User: The target is branched-chain-amino-acid aminotransferase-like protein 2, possibly just one domain of it: MPALDPALYRDGVRLHLCGTRLAGQPQLAGIKHLNRLEQVLARAEWNDPAIAEGLLCDMHGNAVSATAANLFAVIDGVPVTPALERCGVAGVLRAELLEAFPRVAVRDLPLAECLAASELFLSSGVRGILPVQAVGDRVFVPGPVTRAMQAHWRGLGFPTEQA
The starting binder is a nanobody: QVQLVESGGGLVQAGGSLKVSCAASGRSVSLYAMAWFRQAPGKEREFVSGISMTGSTEYADSVKGRFTISRDNTKNTVSLQMDSLKPEDTAVYYCAASDDFRADLRVESDYDYWGQGTQVTVSS

Predicted complex (target, then binder):
Amino acid sequence: MPALDPALYRDGVRLHLCGTRLAGQPQLAGIKHLNRLEQVLARAEWNDPAIAEGLLCDMHGNAVSATAANLFAVIDGVPVTPALERCGVAGVLRAELLEAFPRVAVRDLPLAECLAASELFLSSGVRGILPVQAVGDRVFVPGPVTRAMQAHWRGLGFPTEQA
Amino acid sequence: QVQLVESGGGLVQAGGSLKVSCAASGRSVSLYAMAWFRQAPGKEREFVSGISMTGSTEYADSVKGRFTISRDNTKNTVSLQMDSLKPEDTAVYYCAASDDFRADLRVESDYDYWGQGTQVTVSS
């Protein structure tokens, strides 16, 4: 995986809000599988190289994840990550963050609440923790929760962040 | 569960310096907001200094400019360097920790984990 521009770890990535929805498949939810049709359709929704990922929702309008990363939102000072019981893929970095920060809430995250969050960030084992600066026209700023989690991941010896 | 043990207290003359340390075990200090509180005889326990998960620091007005809080993730410690000590700084100093991102560094009830304290005595 090529190294990302360090400015993306500082300022955040831009997301496309996908029209493609994740279908519920309880036996597959939370696990990585090779069926990527939804991700292929979602990725086809944009070709602007300035957009790093797409934000995916389920059929009920809850935000679930990015196209290749797990999603975290900060709501009233509390970090929240979407529940993955019905759809989505639970990544290893997400699991590490849930263990290290037990006050992270795991629940459904309606899209409107996600877009009203004070911070958004993505997690993946390959890229680490990337703040989100925009979802479509909605703007976000990296904040103290994002910085604390980036610092934790860096302290485990995965230096994916450069200032 | 984090466990906290303070050390480095003692007797010092007014105008002197002392460093107290808080050693954490069980979990990394980087996962917590950390603070020093103190309690003089017959008084309520009061905030002295705090350091957030991201390294932001706060100080009570009575100690600002004289005390410095620092965190050492390698040693898993939080320390309070106390300079220009006054007799009114005499107290038991307590280390406290919170894993809640909403915790106010200055608010005693926002901390769930506490050490047993170390005595600092400043003679005139």
Where does it sit?

Advisor: It covers target helix residues, including A100, P144, V145, R147, A148 and H152, and the neighbouring loop and strand residues D76 to P79 and F101 to R103. Numbering runs sequentially along each chain, not by an antibody scheme, and both chains have an F101. Every structure and change in binding described here is a prediction rather than a measurement.

User: Call the best design so far the baseline. What does T54→L in CDR2 do to it?

Advisor: The candidate ranks far lower. Binder T54 rests against target P144, R147 and A148, and with leucine the nanobody cannot be placed reliably. A larger, purely hydrophobic side chain may fit poorly against this stretch of helix.

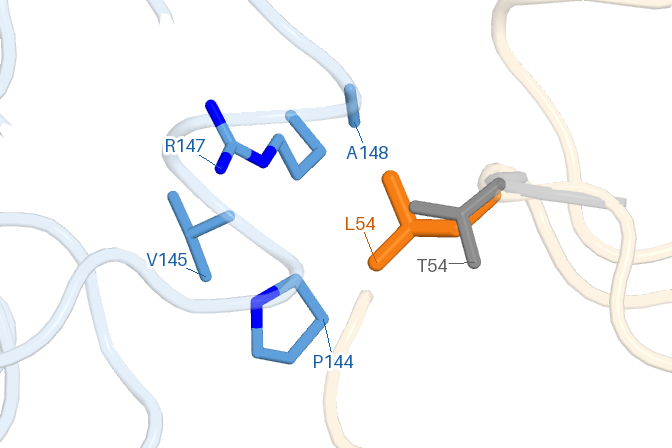
T54→L overlaid on the baseline pose near target P144, V145, R147 and A148, with the old side chain gray, the new one orange and target residues blue. These views use one predicted model apiece and draw its polar contacts as dashes; the text goes by what most predictions agree on, which may be fewer bonds.

User: What about R102→Q in CDR3?

Advisor: Predicted binding is much weaker. Binder R102 lies along target G77 and V78, close to the similarly charged target R103. Glutamine would remove that repulsion, yet no dependable pose emerges, suggesting that arginine contributes more than its charge costs.

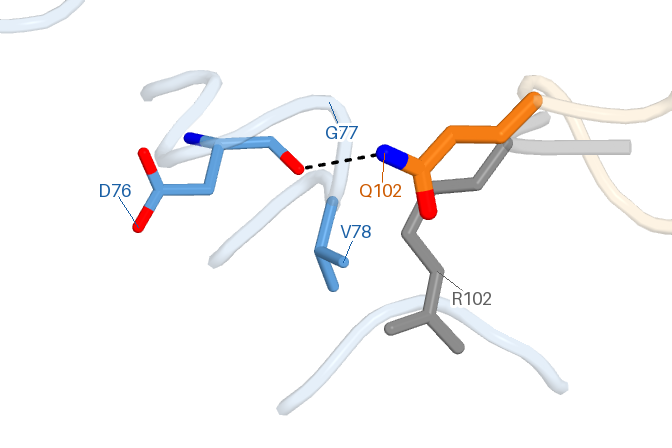
R102→Q beside target D76, G77 and V78.

User: And M53→L in CDR2?

Advisor: This swap is expected to hurt. Binder M53 touches target A148, while the leucine candidate's placement is uncertain. Both side chains are hydrophobic, so methionine's flexible, unbranched shape may be what matters.

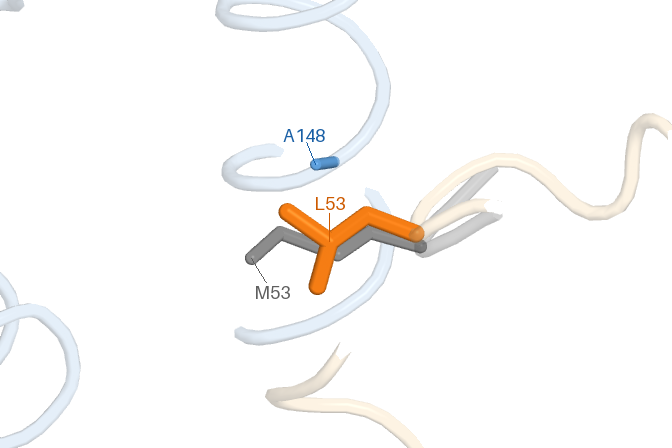
M53→L beside target A148.

User: How does R102→K fare?

Advisor: It ranks lower. Lysine keeps the positive charge, but there is no trustworthy pose to show it replacing arginine against target G77 and V78. Charge alone seems insufficient, and arginine's broad, flat guanidinium group may suit this surface better.

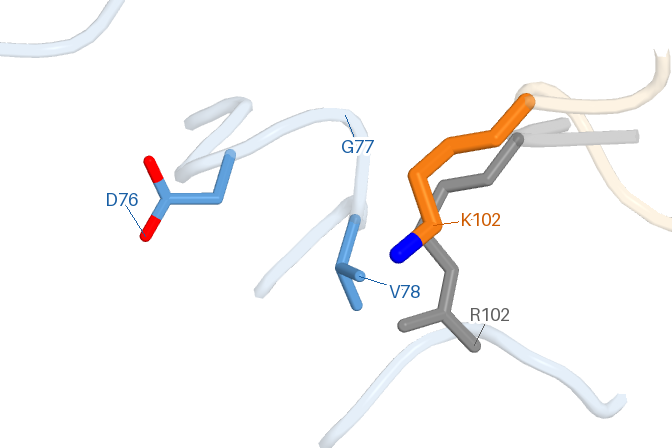
R102→K beside target D76, G77 and V78.

User: What happens with F101→Y in the binder's CDR3?

Advisor: The modelled interaction gets much weaker. Binder F101 nestles among target P79, F101, V145, A148 and M149, and tyrosine leaves the complex poorly defined. Its added hydroxyl probably lacks room or a hydrogen-bond partner in this hydrophobic patch.

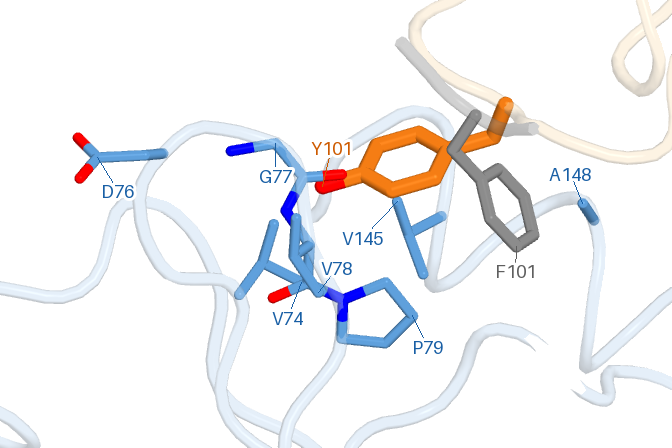
F101→Y overlaid on the baseline pose near target V74, D76, G77, V78, P79, V145 and A148.

User: And D99→N, in the same loop?

Advisor: That candidate is expected to be a much weaker binder. Binder D99 lies against target R103 and forms a salt bridge with it, whereas asparagine gives no reliable arrangement. The two residues are nearly the same shape, which points to the lost negative charge.

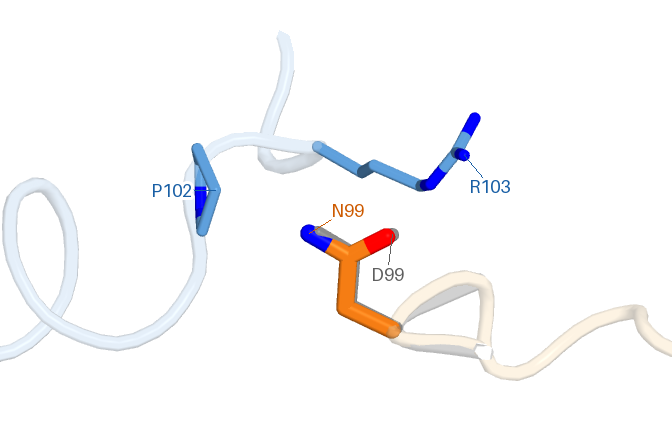
D99→N overlaid on the baseline pose near target P102 and R103.

User: What does F101→P do in the binder?

Advisor: It ranks far lower, with no convincing placement on the target. Proline cannot cover the hydrophobic patch as phenylalanine does, and its constrained backbone may also distort CDR3.

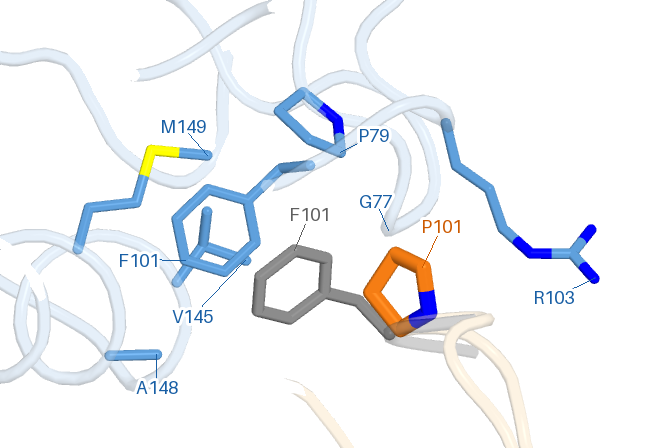
F101→P overlaid on the baseline pose near target G77, P79, F101, R103, V145, A148 and M149.

User: How about T54→D?

Advisor: Predicted binding is stronger, and this candidate becomes the baseline. Binder D54 touches target P144, R147 and A148, just as threonine does. A short, negative side chain plausibly suits the positive R147 nearby, where leucine offers only hydrophobic bulk. No salt bridge appears, however, so that remains an inference.

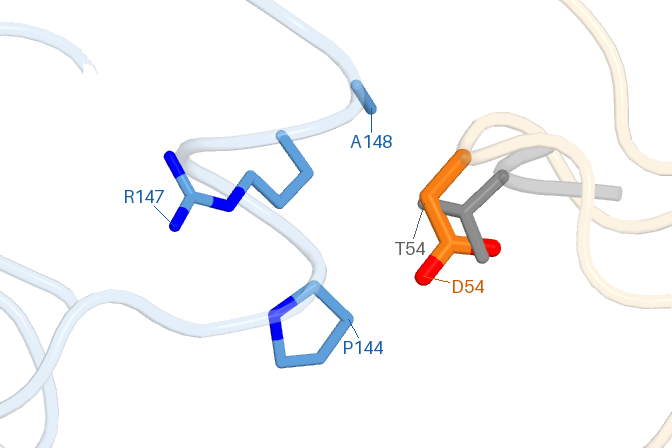
T54→D beside target P144, R147 and A148.

User: What about R27→Y in CDR1?

Advisor: The swap is expected to hurt badly. Binder R27 makes a hydrogen bond to the backbone of target A100, and the tyrosine candidate has no settled pose. A rigid ring may be unable to reach the backbone as the long, flexible arginine does.

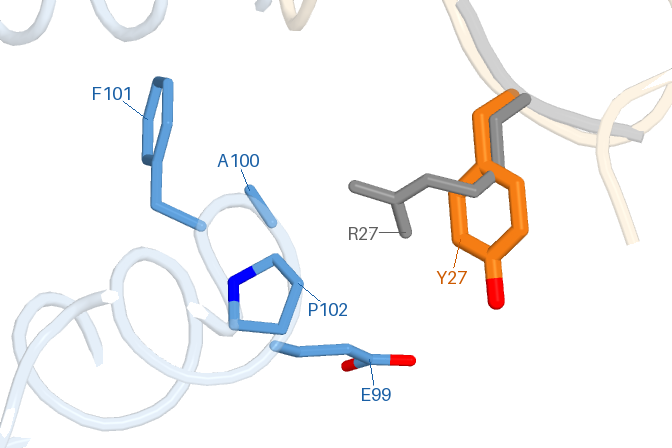
R27→Y overlaid on the baseline pose near target E99, A100, F101 and P102.

User: And D100→G in CDR3?

Advisor: Predicted binding is far weaker. Binder D100 sits against target R103 in a salt bridge, and with glycine the nanobody's position becomes uncertain. Removing the side chain takes away that charge pairing and may loosen the loop too.

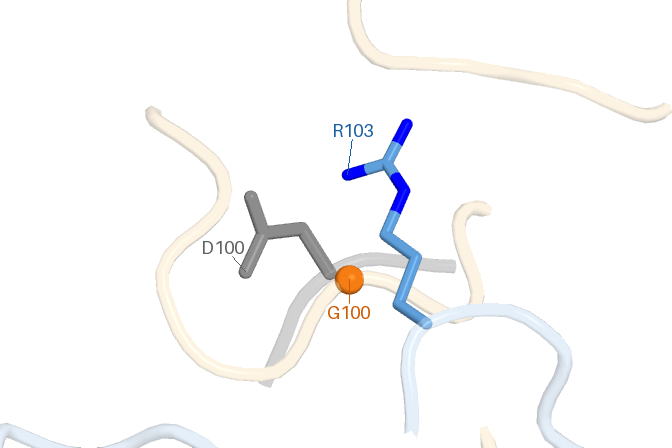
D100→G beside target R103.

User: What comes of R102→G?

Advisor: The candidate ranks far below the baseline. Glycine has no side chain to lay along target G77 and V78, and no credible pose results. With glutamine and lysine also ranking lower, the position appears to need arginine's combination of reach, shape and charge.

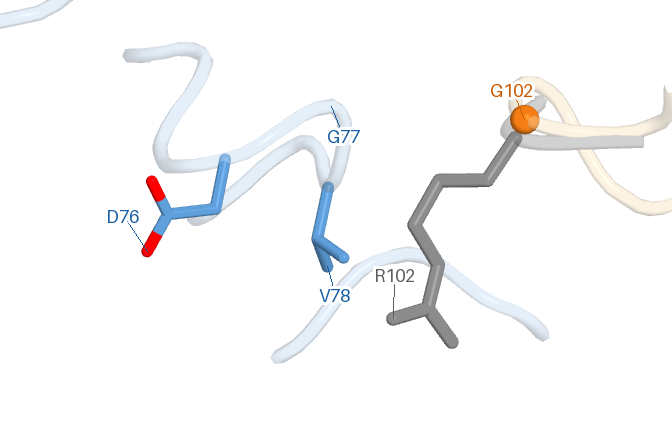
R102→G beside target D76, G77 and V78.

User: How does S30→H in CDR1 do?

Advisor: The modelled interaction gets stronger, so H30 joins D54 in the baseline. Binder S30 only grazes target H152, whereas histidine both presses against it and makes a hydrogen bond to it. The larger polar ring probably spans a gap that serine leaves open.

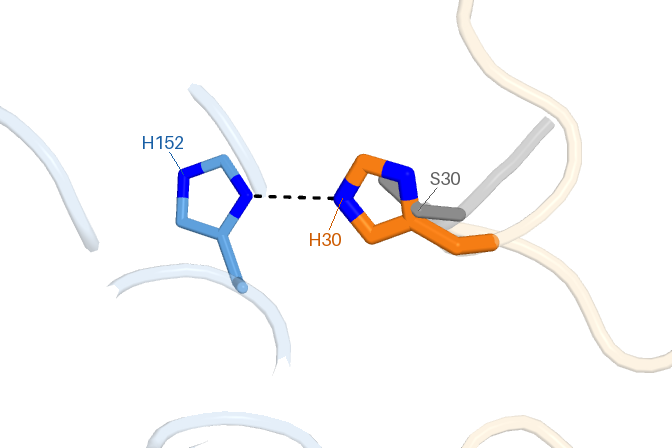
S30→H beside target H152.

User: And S52→T in CDR2?

Advisor: It ranks higher and is carried forward with H30 and D54. Neither serine nor threonine keeps a consistent contact with the target here, and elsewhere binder F101 loses its contact with target M149. The contacts do not explain this gain.

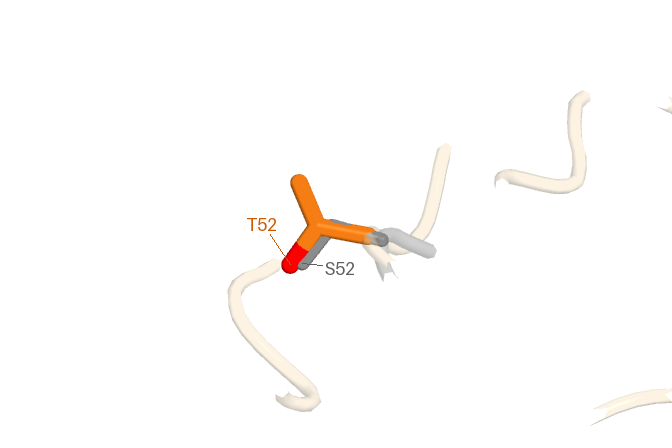
S52→T, with no target residue close enough to be drawn.

User: What about F101→T in the binder?

Advisor: A much weaker binder is expected. In the baseline, the ring lies against target P79, F101, V145 and A148, while threonine yields no dependable complex. It is probably too small and polar for the patch. Together with tyrosine and proline, this suggests a need for a large, wholly nonpolar side chain.

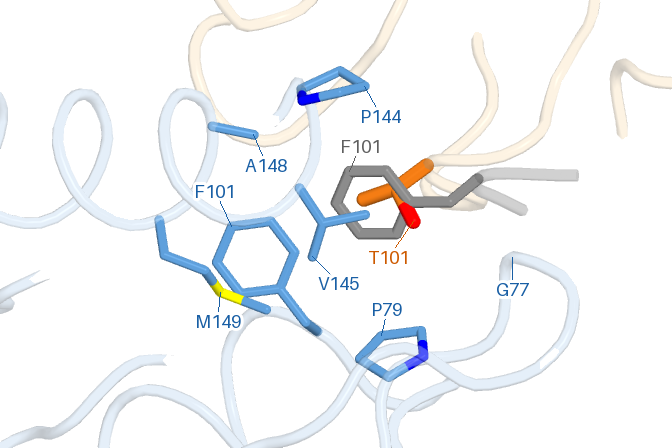
F101→T among target G77, P79, F101, P144, V145, A148 and M149.

User: What does D100→Q do?

Advisor: The modelled interaction gets far weaker. Binder Q100 still touches target R103, but the salt bridge is gone. Binder F101 also changes partners, gaining target R103, V104 and M149 and losing A148, and binder R102 is no longer close to the like charge of target R103. Since glycine also ranks far lower here, the missing negative charge is the likeliest cause, and contact alone does not seem to replace it.

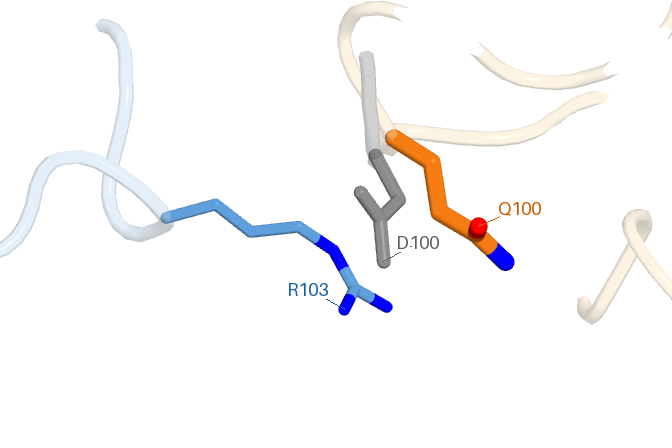
D100→Q beside target R103.

User: Which design is best overall?

Advisor: The one carrying S30→H/S52→T/T54→D. It ranks far higher than the start, and its interface is predicted with moderate confidence.
Its sequence is: QVQLVESGGGLVQAGGSLKVSCAASGRSVHLYAMAWFRQAPGKEREFVSGITMDGSTEYADSVKGRFTISRDNTKNTVSLQMDSLKPEDTAVYYCAASDDFRADLRVESDYDYWGQGTQVTVSS

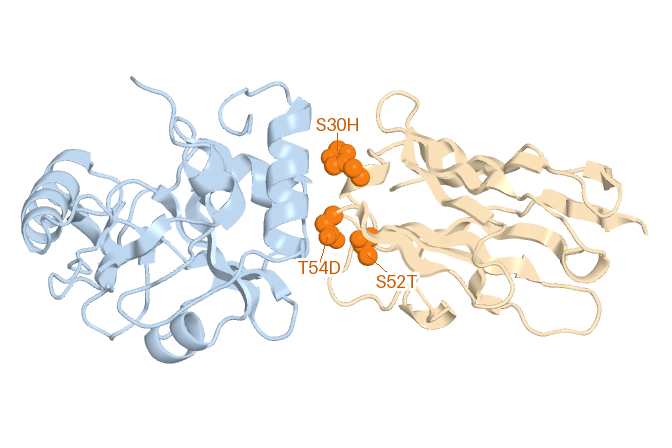
The whole final complex, with the target pale blue, the binder pale orange and the side chains from S30→H/S52→T/T54→D as orange spheres.

User: So what does this target want from a binder?

Advisor: The predictions favor a CDR3 that pairs hydrophobic packing with complementary charge. Binder F101 covers the patch formed by target P79, F101, V145 and A148, and binder R102 lies along target G77 and V78. The acidic binder residues D99, D100 and D112 form salt bridges with target R103, although no swap tests D112.

In CDR1, they favor R27 reaching the backbone of target A100, and H30 hydrogen-bonding to target H152, which the untested binder L31 also touches. In CDR2, they favor a short, acidic residue at 54, near target R147. They also prefer threonine to serine at 52 and methionine to leucine at 53, though neither is a steady contact in the final design.

The swaps to avoid, all expected to weaken binding, are those that neutralize binder D99 or D100, shrink binder F101 or add a hydroxyl to it, trade R27 for tyrosine, put leucine at 54, or replace R102, even with lysine.